# Side-chain changes in a minibinder for a glycosyltransferase-like target

The target is a tetrapod beta-1,4 N-acetylgalactosaminyltransferase 1-like protein, possibly just one domain of it.

Target sequence: MGSAWGSTWGSAWGKTWGRDTRGPRSHPPRRVQSPADRLLVVRANSPLEYPAQGVEVRPLQSVLVPGLSLQATGRKSYQVNLTATMGTLDVAAVVDGVVLQGEGEPQLSLAAARLDHLNRQLQFVTYTNTLFHPNTADIVQFSTDGHEASFTIRIRHPPTPRLYSPG

The starting binder has 73 residues, with two helices joined by a loop.

Starting sequence: LDTSEEEEYEQLLEELEEQEEEQEEQFEEILELLKGSGGVKDSSRFVKLKKRNAQLFKEKKEYFRKRLEERRA

Folding the sequences together gives this model.
Amino acid sequence: MGSAWGSTWGSAWGKTWGRDTRGPRSHPPRRVQSPADRLLVVRANSPLEYPAQGVEVRPLQSVLVPGLSLQATGRKSYQVNLTATMGTLDVAAVVDGVVLQGEGEPQLSLAAARLDHLNRQLQFVTYTNTLFHPNTADIVQFSTDGHEASFTIRIRHPPTPRLYSPG
Amino acid sequence: LDTSEEEEYEQLLEELEEQEEEQEEQFEEILELLKGSGGVKDSSRFVKLKKRNAQLFKEKKEYFRKRLEERRA
């Protein structure tokens, strides 16, 4: 099952090189079919999880950004940055223990002493498309120490985008 | 200016009204998520997010109404 697709399921935790000696994959029980049970939560050698398929928005819409997390351990503190090229980033809630900078700006920074607080805060990050420009995409960069990823915001316009800005 | 362009501006404004209603529904869904998460939320932040979003819709609708008036003149 997990290895049917050529890599061990995982993982890794840095991806698998085909070896896992921890006994029978004590995989999580099947009582709940959470997508996390499939355990491909990061790209190889990156601690960043993000919505690789993109996020759809309409002009002026604010949405939660799904699927953001940091998979790192063993540090005194954790920090991430998000930067949108055109829209703005905010939070729908503030988690105790997290320091935020840039709420409502194109660049948002999060820092916390505990990873679980940081990841909980990431669940409440919002993106807002603030421009009525005919662009069909924005890019959000998501970064931490030494690692960077990006994902697309797909902007769904009404049928008359030529009326926004004639040119 | 022909009248079909005026109709397109009117349709755009109607679509913004619809988008604003959808946004309010999305905010209600976010609120339910916040209630389910057990109380680490700062409701003043959520209120600020909603107020900012409402202001964006208001400003953009006013902008397109002015554009429509200019086309009619």

The site is mostly loops, including target R58 to L64, A92 to D96, F132 and P158, along with strand residues such as D90 and T126 and the helical F124. Nothing here is assayed: all structures and effects on binding are model predictions. Each mutant is compared with the parent, the best design so far. Changes always refer to the binder.

## 1. Y9W and Q23N

In helix 1, Y9 rests on target L163, while Q23 lies against target Q61 and S62 and hydrogen-bonds to the S62 backbone. In our computational screen, Y9W with Q23N is predicted to weaken binding. W9 keeps its contact, but N23 loses the hydrogen bond, perhaps because asparagine is too short.

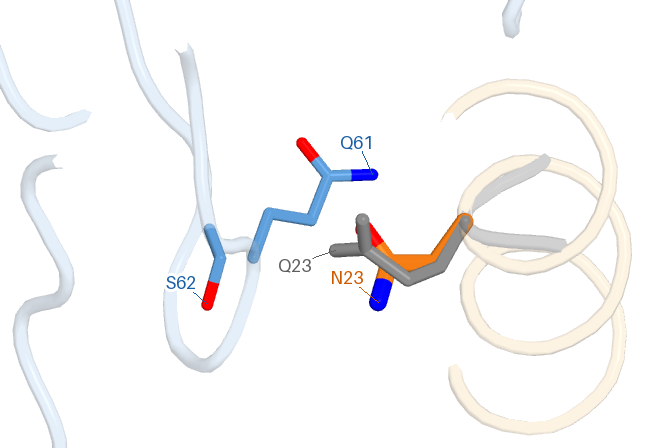
Q23N beside target Q61 and S62, with the old side chain gray, the new one orange and target residues blue. Throughout, dashed lines are the polar contacts of just the one model drawn; only those that persist from model to model count as bonds in the text.

## 2. E8D and F46L

E8 contacts target T160 and forms a salt bridge with R162; F46, in helix 2, grazes target A92. With the parent as baseline, E8D plus F46L leaves predicted affinity about level. D8 retains the bridge, so the shorter acid seems sufficient. L46 makes a backbone hydrogen bond with A92.

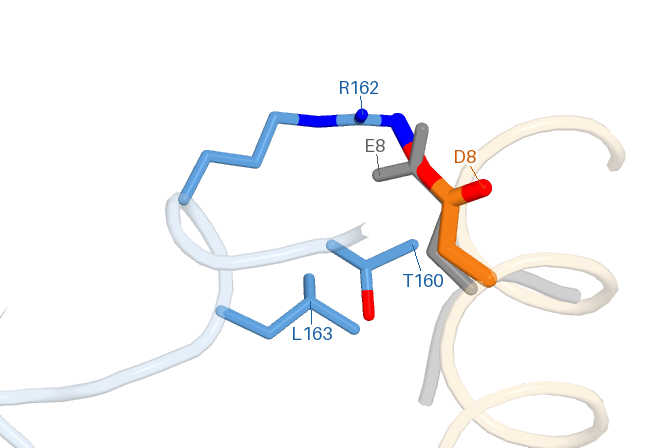
E8D with target T160, R162 and L163.

## 3. F57L and R67H

In helix 2, F57 leans on target L60, and R67 has no lasting contact. Given F57L and R67H, the binder is expected to bind worse. L57 still meets L60, and H67 stays free. Leucine may cover L60 less fully, though the contacts offer no clear explanation.

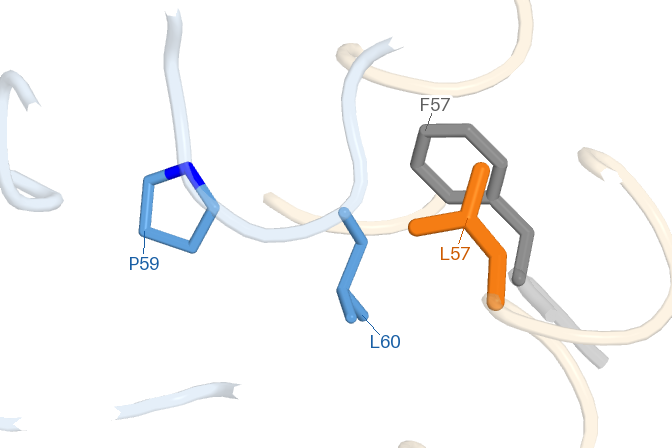
F57L near target P59 and L60.

## 4. I30Y and N53L

I30, in helix 1, touches target L64. N53, in helix 2, hydrogen-bonds to target S62 and the L60 backbone. Our screen predicts much weaker binding for I30Y with N53L. Y30 stays on L64, while L53 meets S62 without hydrogen bonding. Either the added bulk or the lost polar contacts could contribute.

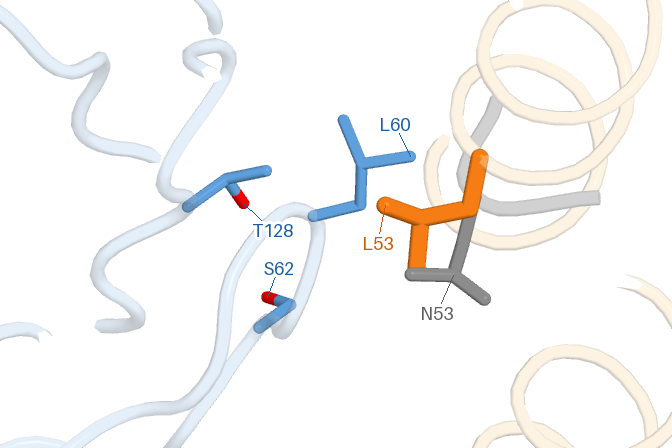
N53L with target L60, S62 and T128.

## 5. I30V and N53D

I30V trims the side chain on target L64, and N53D charges the partner of target L60 and S62. Against the parent, computed affinity hardly moves. V30 reaches L64 and target A92, while D53 hydrogen-bonds to S62 and its backbone. Staying close to the original sizes may preserve the fit.

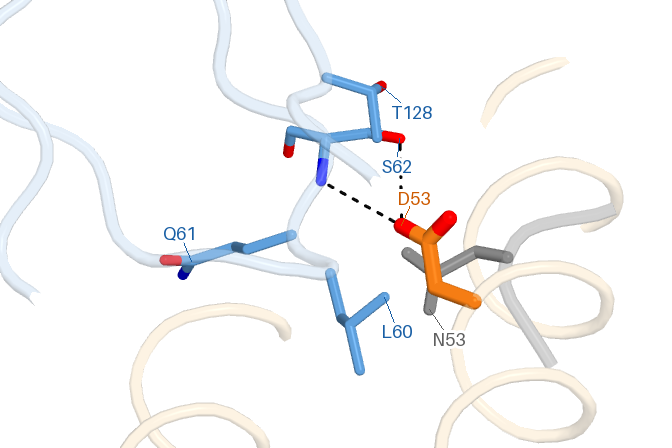
N53D among target L60, Q61, S62 and T128.

## 6. F57W and K60D

Binder F57 and K60 both lie on target L60, and K60 also reaches target F132. With F57W and K60D, the binder is expected to bind far worse. The pose shifts, with W57 against target R58 and D60 salt-bridged to it. That bridge apparently cannot replace the original nonpolar packing.

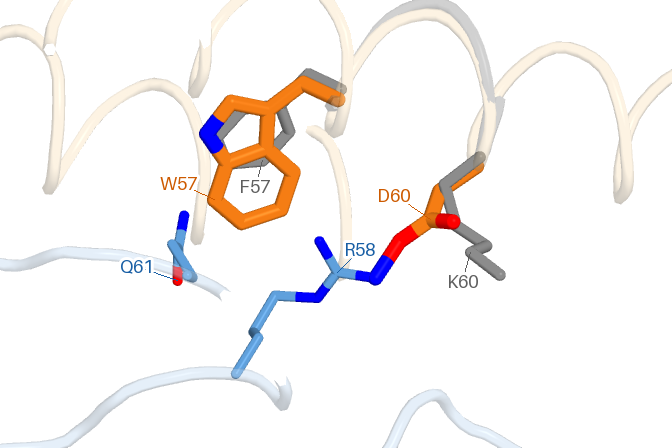
F57W and K60D with target R58 and Q61, the old binder overlaid on the new pose.

## 7. I30F and F64Y

I30 sits on target L64, and F64, in helix 2, contacts target F132 and Y164. The screen predicts that I30F with F64Y weakens binding. F30 retains its partner, but Y64 loses both aromatic contacts and only brushes target L163. Its hydroxyl may suit this patch poorly.

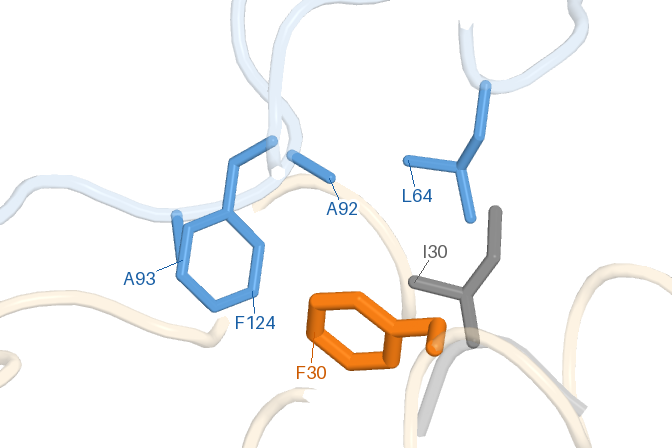
I30F near target L64, A92, A93 and F124.

## 8. F27M and L34F

Along helix 1, F27 covers target S62, and L34 meets target A93 and F124. Relative to the parent, F27M plus L34F lowers predicted affinity. M27 scarcely reaches S62, while F34 keeps leucine's partners. The larger ring may fit awkwardly, but the two effects cannot be separated.

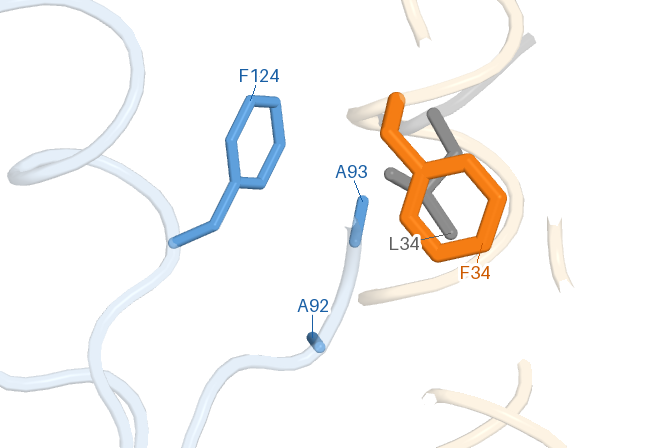
L34F beside target A92, A93 and F124.

## 9. Q23T and K60L

Q23 engages target Q61 and S62, while K60 spans target L60 and F132. A binder carrying Q23T and K60L is expected to bind far worse. In a shifted pose, T23 hydrogen-bonds to Q61 and binder L60 loses contact. Disturbing both helices together may unseat them.

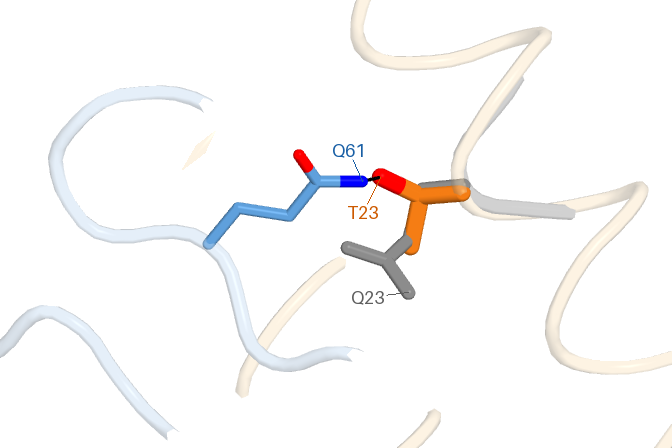
Q23T with target Q61, the old binder overlaid on the new pose.

## 10. E8R and R45M

E8 pairs with target R162, and R45, in helix 2, lies along target V91 and E103. In the screen, E8R with R45M is predicted to weaken binding. M45 keeps those contacts and adds target V94, but R8 disengages, plausibly repelled by R162.

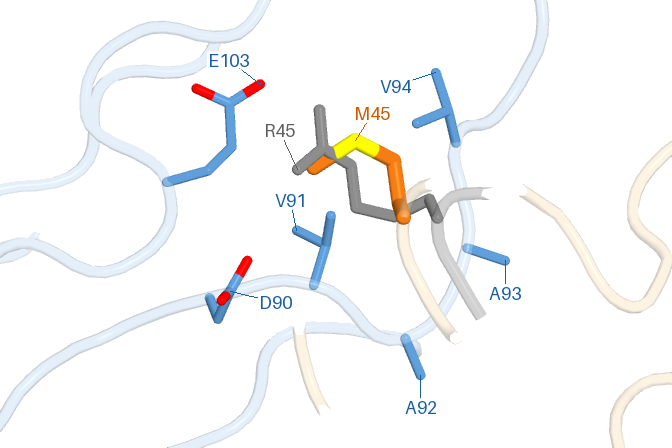
R45M near target V91, V94 and E103.

## 11. E15Q and D42T

E15, in helix 1, rests on target P158, and loop residue D42 skims target V94. Compared with the parent, E15Q plus D42T reduces computed affinity. The pose moves, leaving Q15 only glancing P158 and T42 loosely near target A92 and A93. Which change drives the movement is unclear.

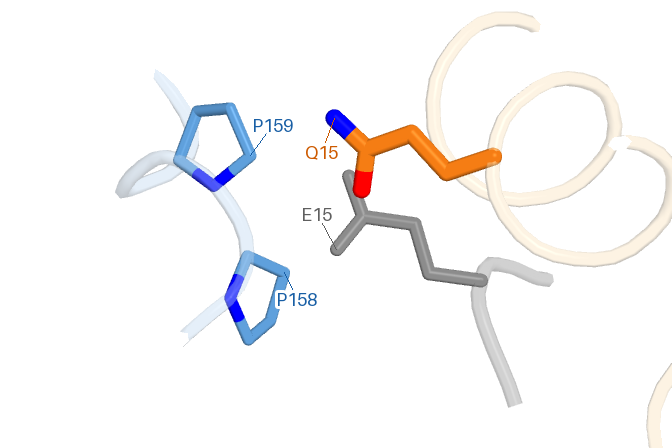
E15Q beside target P158 and P159.

## 12. K41L and N53Y

Loop residue K41 brushes target V94, while N53 hydrogen-bonds to target L60 and S62. Given K41L and N53Y, the binder is expected to bind worse. L41 makes little contact. Y53 keeps the L60 backbone bond and extends to target T128, but its bulk may disturb packing, as Q23 leaves target Q61.

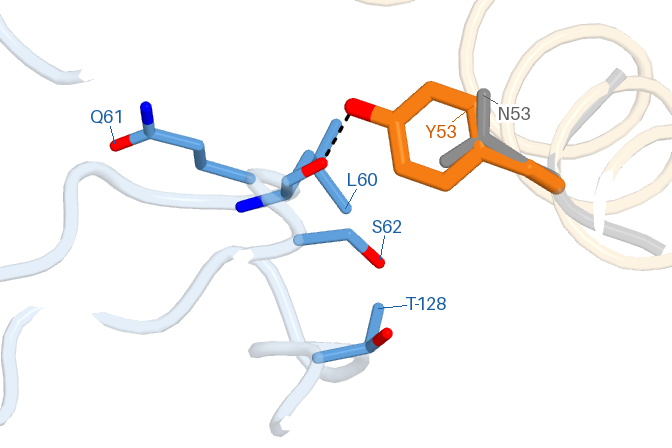
N53Y with target L60, S62 and T128, the old binder overlaid on the new pose.

## 13. R45K and N53V

R45 contacts target V91 and E103, and N53 engages target L60 and S62. Our screen predicts weaker binding for R45K with N53V. K45 forms a salt bridge with E103, but V53 hardly reaches either partner. Valine may supply neither hydrogen bonds nor enough packing.

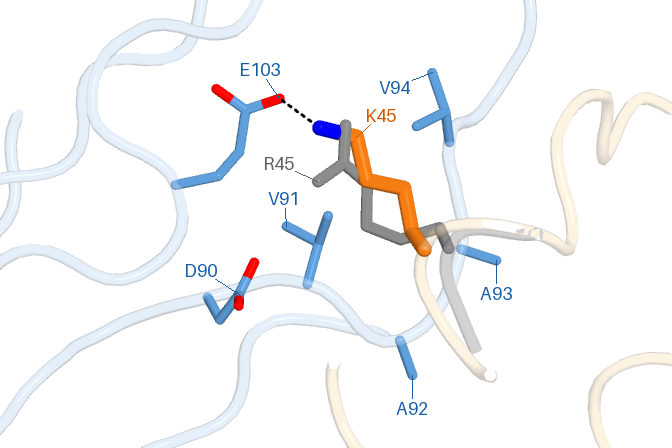
R45K near target D90, V91, V94 and E103.

## 14. F27Y and N53I

F27 and N53 both meet target S62, and N53 also bonds to the target L60 backbone. Taking the parent as baseline, F27Y plus N53I keeps predicted affinity about the same. Y27 loses contact, while I53 nestles against S62 and target T128. Packing can apparently substitute for hydrogen bonds at position 53.

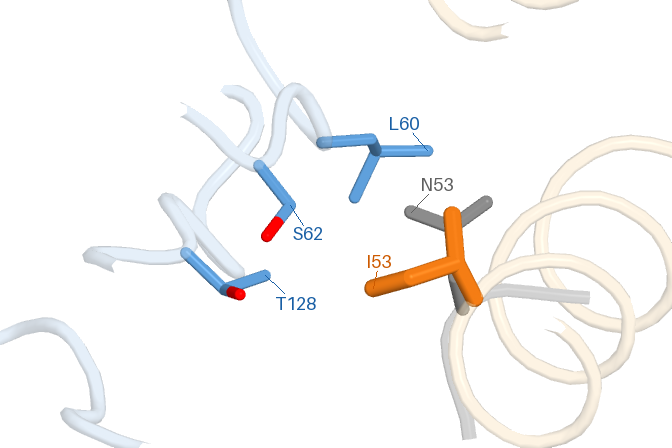
N53I with target L60, S62 and T128.

## 15. Q19L and K41Y

Q19, in helix 1, lies against target R58, and K41 grazes target V94. With Q19L and K41Y, the binder is expected to bind better. L19 contacts R58 and target P59 and gains a backbone hydrogen bond to target Q61; Y41 has no persistent contact. Leucine plausibly suits the proline ring and arginine's aliphatic stem, though its effect is not isolated. Both changes enter the parent.

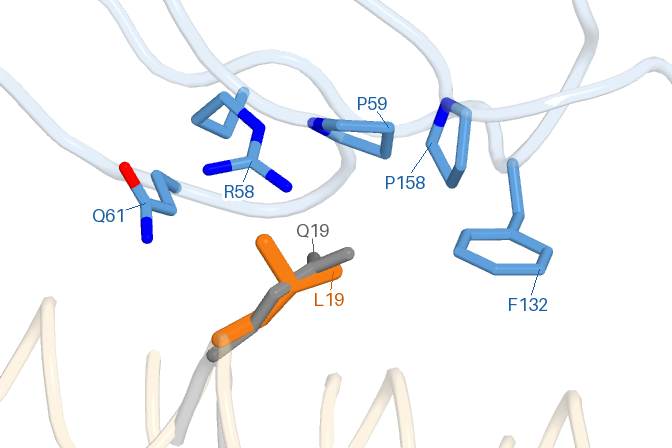
Q19L near target R58, P59 and Q61.

## 16. L19F and K60A

L19 now covers target R58 and P59, while K60 touches target L60 and F132. The screen predicts essentially unchanged binding for L19F with K60A. F19 additionally reaches target P158, while A60 nearly loses contact. A gain may offset a loss, or the lysine may be dispensable.

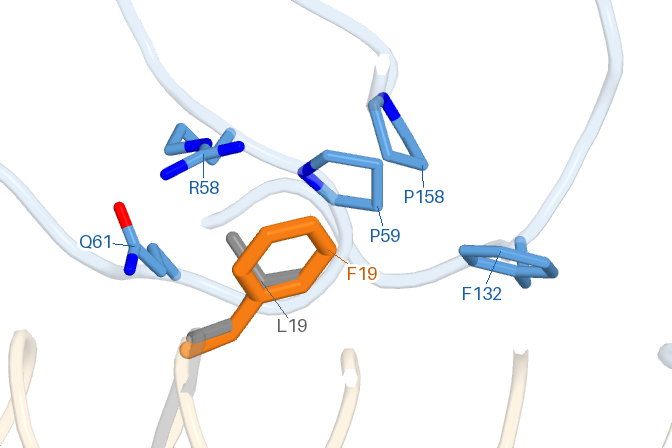
L19F with target R58, P59 and P158, the old binder overlaid on the new pose.

## 17. L34I and S37A

Near the end of helix 1, L34 meets target A93 and F124, and S37 hydrogen-bonds to target R120. Against the parent, L34I plus S37A raises predicted affinity. I34 adds target A92 to its contacts, while A37 gives up the bond and brushes F124. Isoleucine's branching may fit this nonpolar patch, and alanine favors helices. Both changes are carried forward.

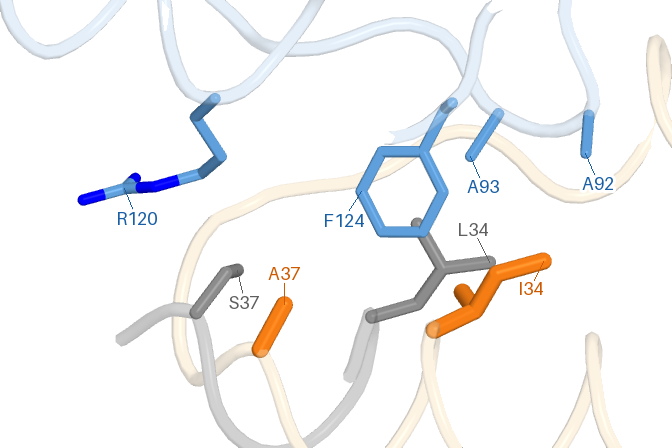
L34I and S37A with target A92, A93, R120 and F124.

## 18. R45K and L49H

In this parent, R45 forms a salt bridge with target D90 and touches V91, V94 and E103; L49, in helix 2, contacts target D90 and A92. Given R45K and L49H, the binder is expected to bind about as well. K45 bridges to D90 and E103, and H49 hydrogen-bonds to target T126. Either positive side chain seems to suit these acids.

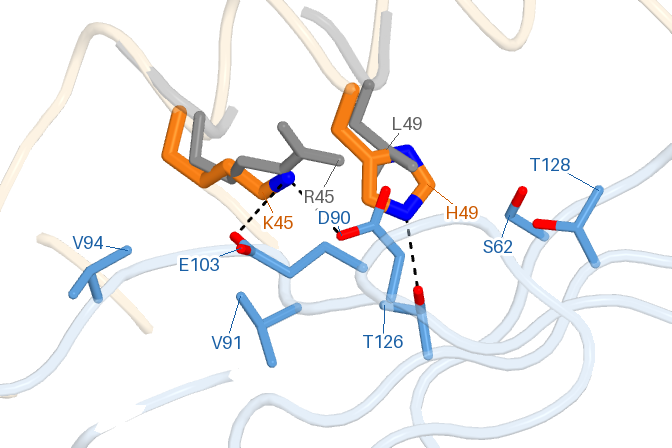
R45K and L49H near target D90, E103 and T126.

## 19. L16W and R45Q

L16, in helix 1, rests on target F132, and R45 pairs with target D90. In our screen, L16W with R45Q is predicted to weaken binding sharply. The binder adopts a different pose in which neither new residue holds a contact. Crowding near F132, loss of charge, or both may be responsible.

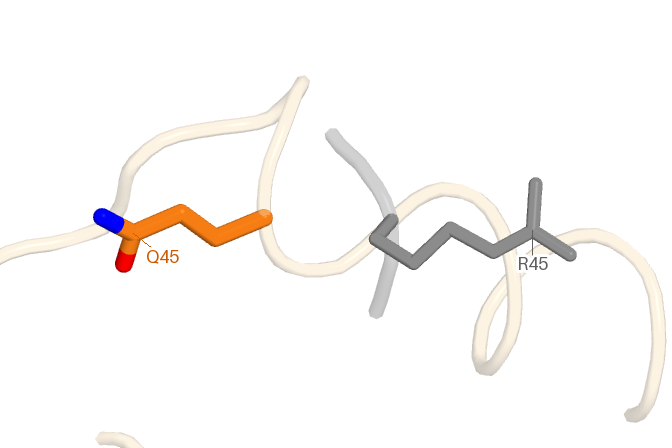
R45Q, with the old binder overlaid on the new pose and no target residue close enough to draw.

## What the target wants

The best design combines Q19L, L34I, S37A and K41Y. It has a confidently modelled interface and is predicted to bind better than the start.

Final sequence: LDTSEEEEYEQLLEELEELEEEQEEQFEEILELIKGAGGVYDSSRFVKLKKRNAQLFKEKKEYFRKRLEERRA

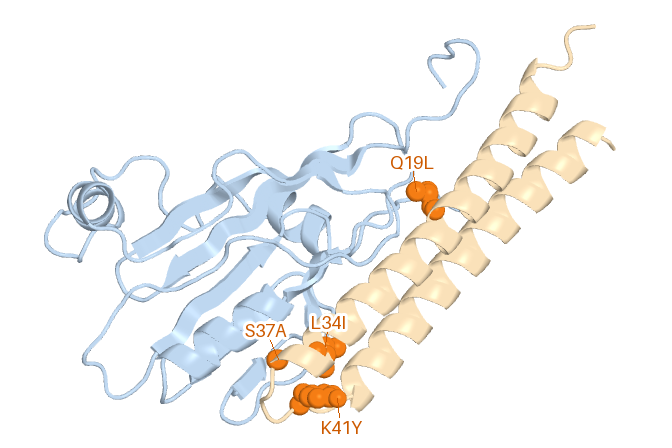
The final complex, with the target pale blue, the binder pale orange and changed side chains as orange spheres.

Because changes come in pairs, preferences at single positions remain inferences. The predictions favor nonpolar packing along helix 1: leucine, or possibly phenylalanine, at 19 against target R58, a compact aliphatic residue at 30 on target L64, and isoleucine at 34 on target A92, A93 and F124, accompanied by A37. They also favor keeping binder L16 and F64 on target F132, and F57 on target L60.

Among polar contacts, they favor glutamine at 23 to reach the target S62 backbone, an acid at 8, near target R162 in the starting pose, and arginine or lysine at 45 by target D90 and E103. Position 53 appears to accept asparagine, aspartate or isoleucine, whereas mutants with leucine, valine or tyrosine there fare worse.

The predictions argue against aromatic rings at 16, 30 and 34, shorter side chains at 23, and aspartate or leucine at 60. The largest predicted losses mostly accompany a displaced binder, so preserving the placement of both helices appears more valuable than adding any one contact.